A binder for this site had to cover a greasy patch of aromatic and aliphatic side chains while accommodating the charged groups, mostly acidic, around it. The target was a resolvase/invertase-type recombinase catalytic domain-containing protein from a Deltaproteobacteria bacterium, and the binder was an 84-residue helical miniprotein. All structures and binding effects here were computed, and only experiment could confirm them.

Target sequence: METKKLRVAIFSRLYSKDNLPIPRQKERLREEVWSRGYEIVAEFWEEDLPPDLPLEERRELKRFMTAVWNNALNIDGVFIIDFENLSLISRKEYLNLMIFFEQNDIMVITREGIYCPDEWMAGLSF

Starting binder: MSAREEAEELLEELREALEREKERYVRVYRNSGGSEEGQEELRRIKTKGSVLYFLIHFVISILRHMSPSSKELVEAIREVFELL

In silico complex, binder last:
Amino acid sequence: METKKLRVAIFSRLYSKDNLPIPRQKERLREEVWSRGYEIVAEFWEEDLPPDLPLEERRELKRFMTAVWNNALNIDGVFIIDFENLSLISRKEYLNLMIFFEQNDIMVITREGIYCPDEWMAGLSF
Amino acid sequence: MSAREEAEELLEELREALEREKERYVRVYRNSGGSEEGQEELRRIKTKGSVLYFLIHFVISILRHMSPSSKELVEAIREVFELL
Repeated sequence: METKKLRVAIFSRLYSKDNLPIPRQKERLREEVWSRGYEIVAEFWEEDLPPDLPLEERRELKRFMTAVWNNALNIDGVFIIDFENLSLISRKEYLNLMIFFEQNDIMVITREGIYCPDEWMAGLSF
Repeated sequence: MSAREEAEELLEELREALEREKERYVRVYRNSGGSEEGQEELRRIKTKGSVLYFLIHFVISILRHMSPSSKELVEAIREVFELL
């Protein structure tokens, strides 16, 4: 019987390495996502981008946000390698991205866990 | 102060901040009577709490995987916290 699978988009920043070209990095990441039982429904890759590129020039990140905003993706979450992939843009841009995830009910999924934006509210007593 | 100590201190500050948002959410919920102003405040608290939640887990990840860059990452998270 089919198990319940999370439908995820992959978002990751990749940099060329002498012994690990970007296509190989992508395939290793896909294999990891599949090994966790997730279904990949979209992929967004930033390849060899300058680390200080402003948000308006981050085309793949904008394509991801636009797709979610227009309900073009039916995803449960975004898989990133770790939180560091999101943290090296400006502090304000990083804050706005986390707000974006909350406003669109997007879980952040890393190698270590699944982080639902409203999970902290469980158990509140009114 | 070592990077680990800074991360542990930040984690405690973030957890305390999140606990304050939980208390504020309940208080506003109980006292607002469904007012438009109260509903907007609840929405702001939910957003702030969710960001704090993400930051908490980012710091936990740093503590699990300490590296030479960890000090800079902790400082970055503190700066995001200060914007919040």

The binder's first helix lay against target W120, L124 and F126. Its second crossed the patch around target M98 and Y115, and its third reached target R91 and Y94. Each design altered the working design, the best so far, and was compared with it.

## Design 1: a hydroxyl at 58

Y29→E/F58→Y/S69→A ranked worse. Binder Y58 kept the old ring's contacts with target F83 and Y94 and added E84, while binder E29 still touched target F126. Trading an aromatic partner for a carboxylate there may have been costly.

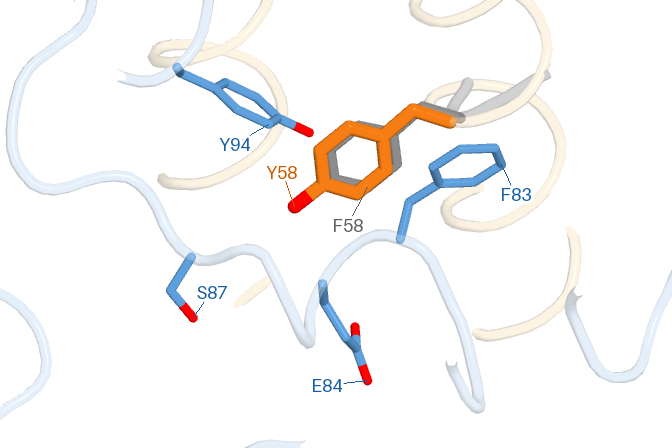
F58→Y beside target F83, E84 and Y94, with the old side chain gray, the new one orange and target residues blue. These views use one predicted model apiece and draw its polar contacts as dashes; a bond that most other predictions lack is treated as absent in the text.

## Design 2: charges in the second helix

I45→E/Y53→R/S61→A was a far poorer predicted binder and could not be placed reliably. Binder Y53 had lain against target Y115, E119 and W120, and binder S61 had hydrogen-bonded to target E112. Either loss could have mattered.

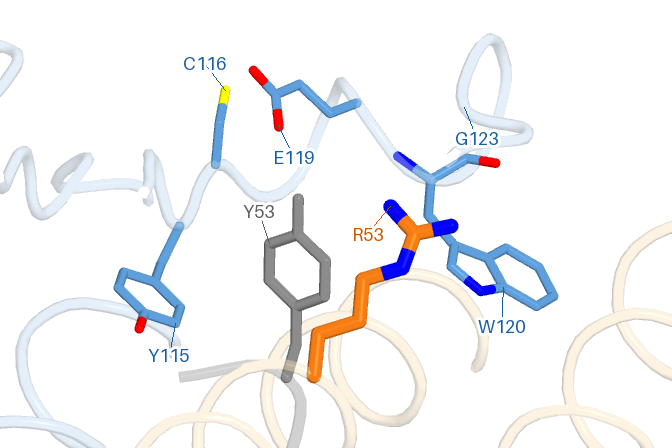
Y53→R near target Y115, E119 and W120.

## Design 3: two hydroxyls and a ring

S50→A/Y53→F/F58→A ranked better and became the working design. Binder A50 and F53 gave up hydrogen bonds to target P117, W120 and E119 but kept their packing. Binder A58 touched target E84 instead of F83 and Y94, and binder S61 now hydrogen-bonded to E84. Removing the ring may have let the helix settle differently.

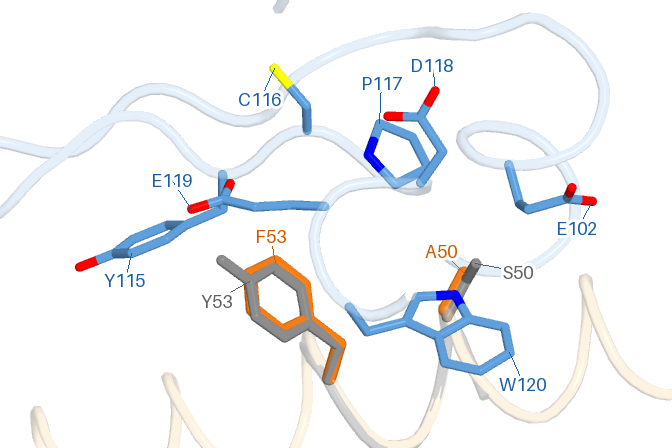
Y53→F and S50→A among target E102, Y115, P117, E119 and W120.

## Design 4: an amide at 54

T47→R/F54→N/L73→Q was expected to be a weaker binder. Binder F54 had occupied a pocket lined by target F83, M98, F101, V108, Y115 and P117, whereas asparagine reached only F83 and M98. Burying an amide sheds water without supplying polar partners, a plausible cost.

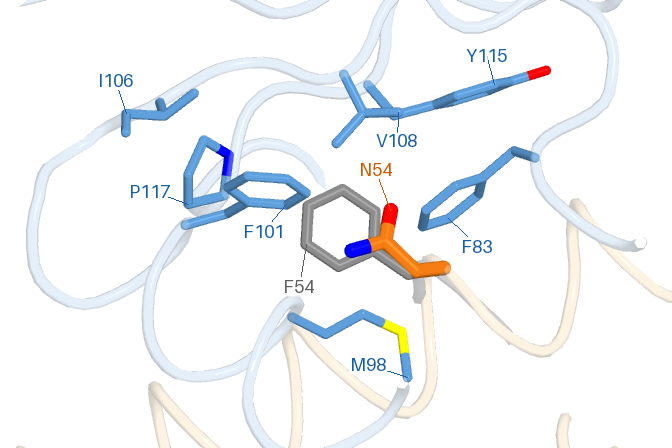
F54→N among target F83, M98, F101, V108 and Y115.

## Design 5: lysine at 54

R43→E/F53→L/F54→K ranked far worse, with no dependable bound structure. It replaced both central rings, put a charge at the pocket position, and made binder R43, the salt-bridge partner of target E102, acidic. Their separate effects remained unknown.

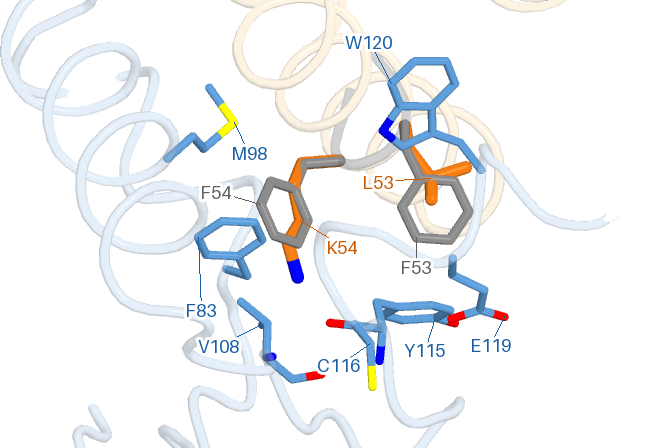
F54→K and F53→L, laid onto the earlier design's pose, near target M98, Y115 and W120.

## Design 6: larger side chains

V51→L/F54→Y/S61→N was less likely to bind, by the model. Binder Y54 hydrogen-bonded to the backbone of target I106 but lost F101 and P117, and binder L51 lost target L95. The new bond may not have repaid the disturbed packing.

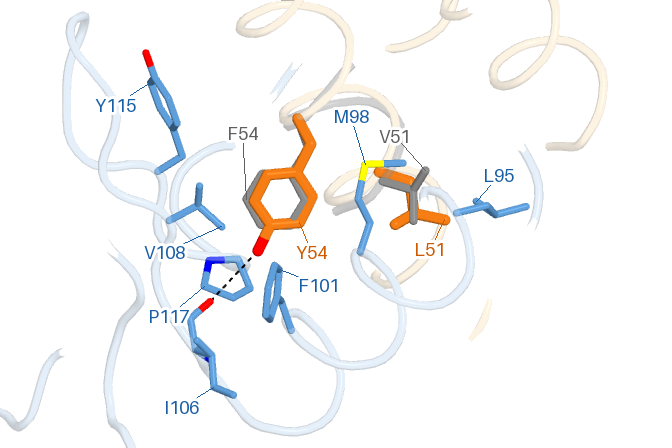
F54→Y and V51→L near target L95, M98, F101 and I106.

## Design 7: histidine at 54

K46→L/F54→H/E79→R was a much poorer predicted binder, and its placement was uncertain. Histidine offered the oily pocket a polar ring. In addition, binder E79 had formed a salt bridge with target R91, which an arginine would tend to repel.

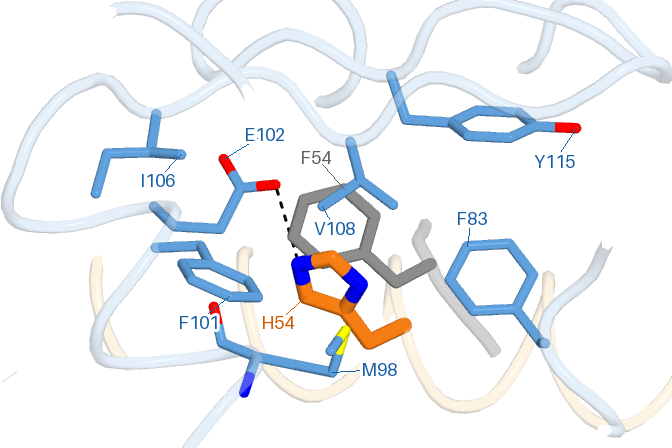
F54→H near target F83, M98, F101 and Y115.

## Design 8: acidic side chains

T47→E/H57→E/E72→D was predicted to be harmful. Binder T47 had touched target I99 and hydrogen-bonded to E102. Glutamate bonded to target Q103 instead but sat close to E102, suggesting repulsion. The salt bridge from binder R43 to E102 also disappeared.

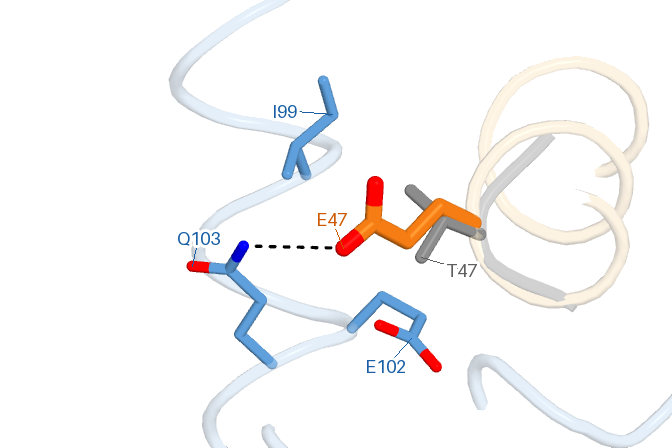
T47→E beside target I99, E102 and Q103.

## Design 9: positions 55, 72 and 73

L55→Q/E72→D/L73→M ranked worse. Binder Q55 lost leucine's contact with target M98, binder D72 no longer reached target L88, and binder M73 kept target E84 but lost N85 and L88. Thinner hydrophobic packing was a likely cause.

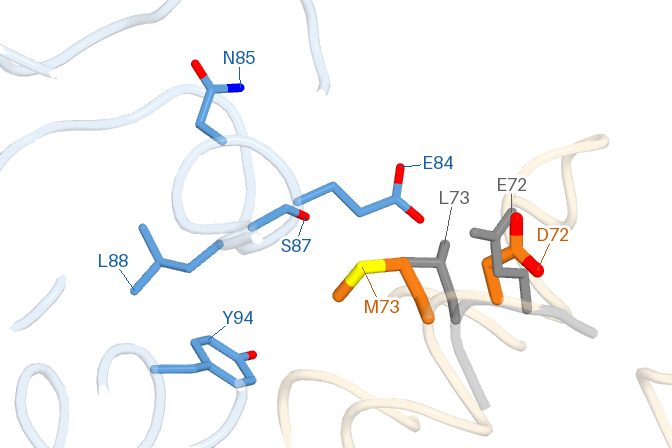
L73→M and E72→D near target E84, N85 and L88.

## Design 10: isoleucines at the edges

T47→I/A58→S/E72→I was predicted to be harmless, ranking about level, and was not retained. Binder I47 kept target I99 but lost the hydrogen bond to E102, while binder S58 gained one to target Y94. Gains and losses may have cancelled.

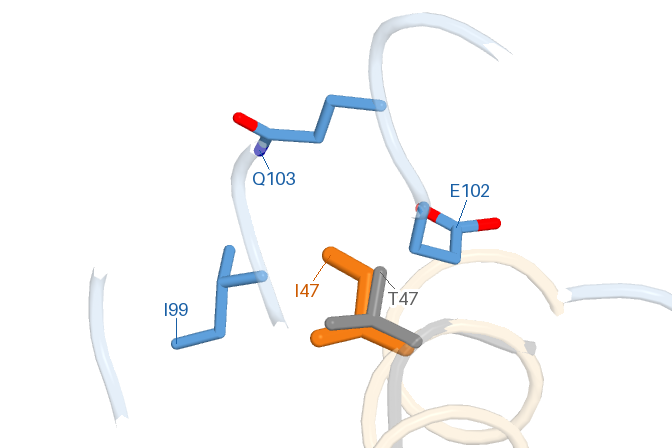
T47→I beside target I99, E102 and Q103.

## Design 11: a change in each helix

L18→Y/S61→N/E79→H was far less likely to bind, by the model, and yielded no trustworthy complex. Binder L18 had rested on target W120, and binder S61 had bonded to target E84. As in design 7, the acid facing target R91 was removed, a possible shared cause.

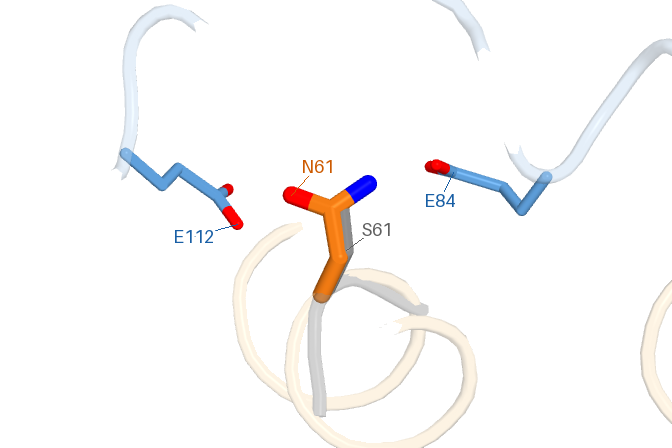
S61→N, laid onto the earlier design's pose, near target E84 and E112.

## Design 12: polar groups at 47, 50 and 53

T47→R/A50→T/F53→N ranked about the same, leaving the working design unchanged. Binder R47 formed a salt bridge with target E102, and binder T50 hydrogen-bonded to target W120 and the P117 backbone. Binder N53 lost target Y115 but bonded to E119. These polar contacts perhaps compensated for the missing ring.

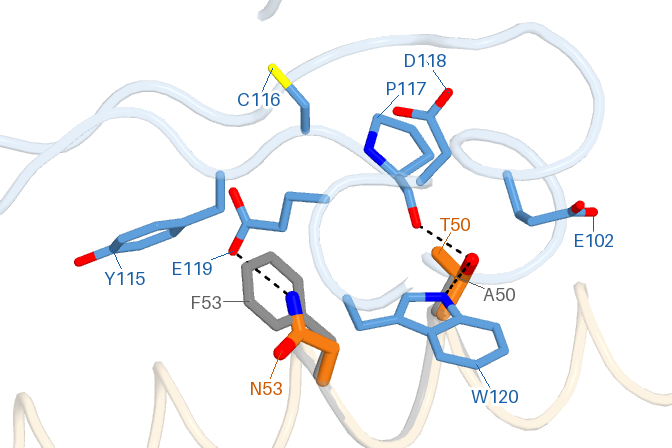
A50→T and F53→N among target E102, P117, E119 and W120.

## Design 13: leucine at 54

T47→R/F54→L/S69→R was expected to be a stronger binder and was carried forward. Binder L54 touched only target M98 and F101 but, unlike the earlier replacements, was wholly nonpolar. Binder R47 took over the salt bridge to target E102 from R43, binder K46 paired with target D118, and binder R69 grazed target P51. Since R47 also appeared in designs 4 and 12, it did not guarantee a gain.

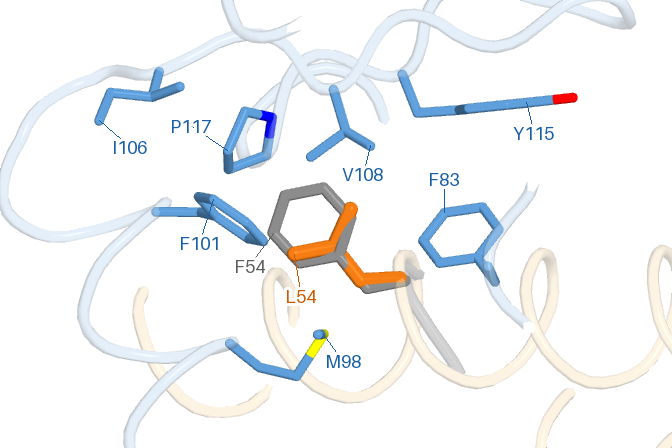
F54→L among target F83, M98, F101 and Y115.

## Design 14: proline and methionine

E21→P/G49→M/E79→L ranked far worse, with no reliable binding arrangement. Binder positions 21 and 49 had only brushed target W120, but proline can break a helix and methionine needs more room than glycine. The salt-bridge partner of target R91 was again removed.

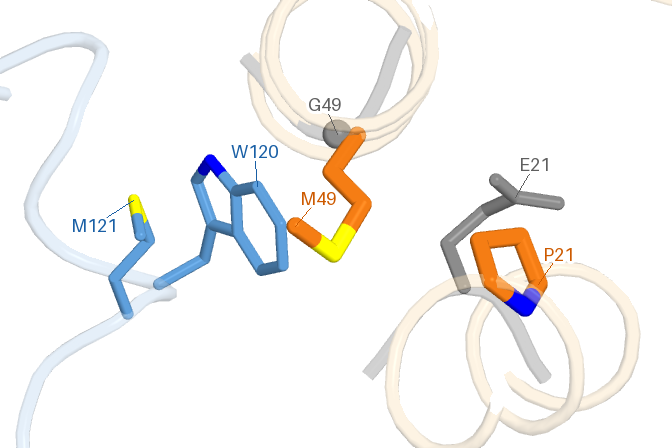
G49→M and E21→P, laid onto the earlier design's pose, near target W120 and M121.

## Design 15: alanine at 80

E21→T/H57→R/V80→A was about as good a predicted binder and was not kept. Binder A80 lost valine's contacts with target Y94 and L95, while binder R57 preserved those with target F83 and Y115. New packing on target W120, including by binder T21, may have offset the loss.

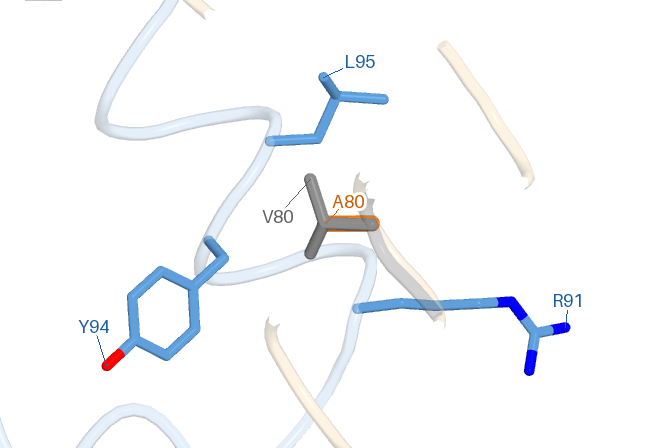
V80→A beside target R91, Y94 and L95.

## Design 16: a ring in the third helix

H57→Q/L73→Q/A76→F was a better predicted binder and became the working design. Binder A76 had scarcely reached target R91, but phenylalanine spread across L88, I89, S90, R91 and Y94. Binder Q57 kept its neighbors, and binder Q73 largely withdrew from target E84. The added burial was the likeliest benefit, although F76 was never tried alone.

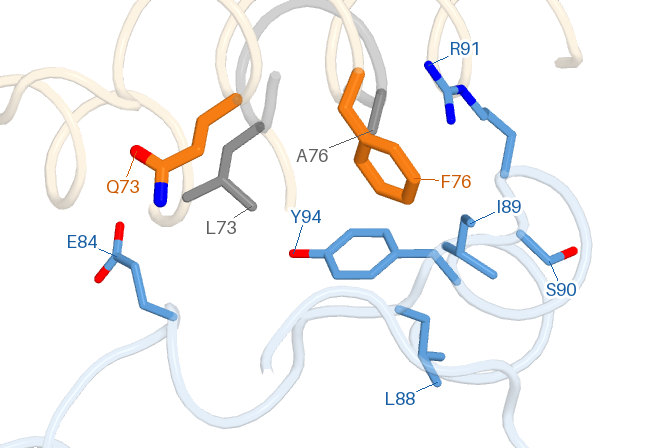
A76→F and L73→Q near target E84, L88, R91 and Y94.

## Design 17: replacing two arginines

E21→I/R47→K/R64→A was expected to be a much weaker binder. Binder K47 touched only target Q103, losing I99 and the salt bridge to E102, and binder A64 lost the bridge to target E112. Binder I21 gained target W120, apparently too little to compensate.

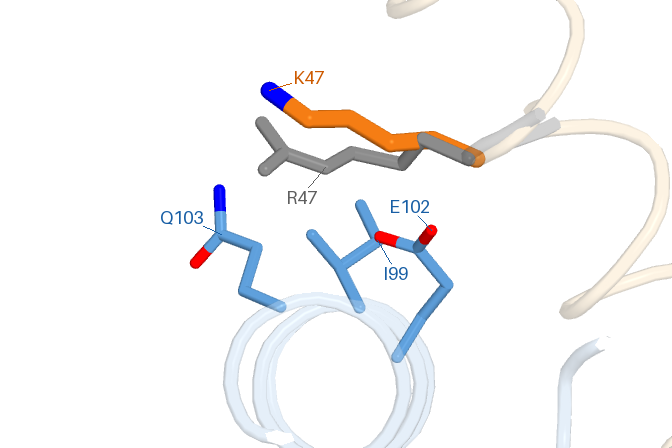
R47→K beside target I99, E102 and Q103.

## What the predictions favor

Design 16 was the best overall and ranked far better than the start, with a confidently modelled interface. It carried T47→R/S50→A/Y53→F/F54→L/H57→Q/F58→A/S69→R/L73→Q/A76→F.

Final binder: MSAREEAEELLEELREALEREKERYVRVYRNSGGSEEGQEELRRIKRKGAVLFLLIQAVISILRHMSPRSKEQVEFIREVFELL

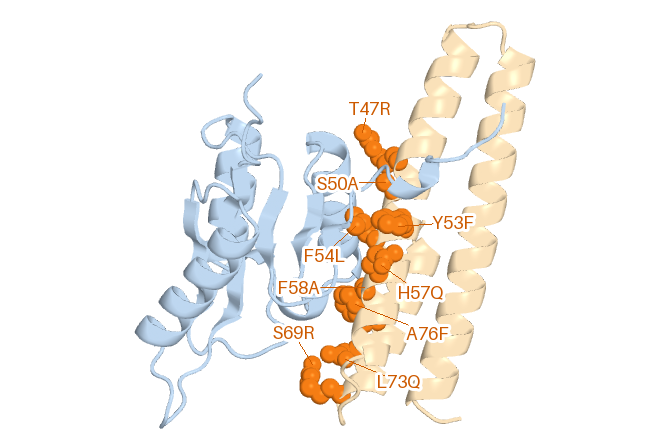
The final complex, with the target pale blue, the binder pale orange and side chains that differ from the start as orange spheres.

Because changes came in groups, these preferences remained inferences. At the center, the predictions favored nonpolar binder side chains: valine at 51 and leucine at 54 against target M98, phenylalanine at 53 against target Y115 and W120, and small residues at 50 and 58. On the flanks, they favored a ring at binder 76 against target L88 to Y94, while binder L18, K22, Y25, V26 and Y29 covered the target stretch from W120 to F126.

Around this core, the favored design paired opposite charges: binder K46 with target D118, R47 with E102, R64 with E112, R69 with D52, and E79 with R91. Binder S61 supplied a hydrogen bond to target E84. The predictions argued against polar or charged groups at binder 54, an acid at 47, replacing S61 or E79, and giving up the salt bridges at 47 and 64 together.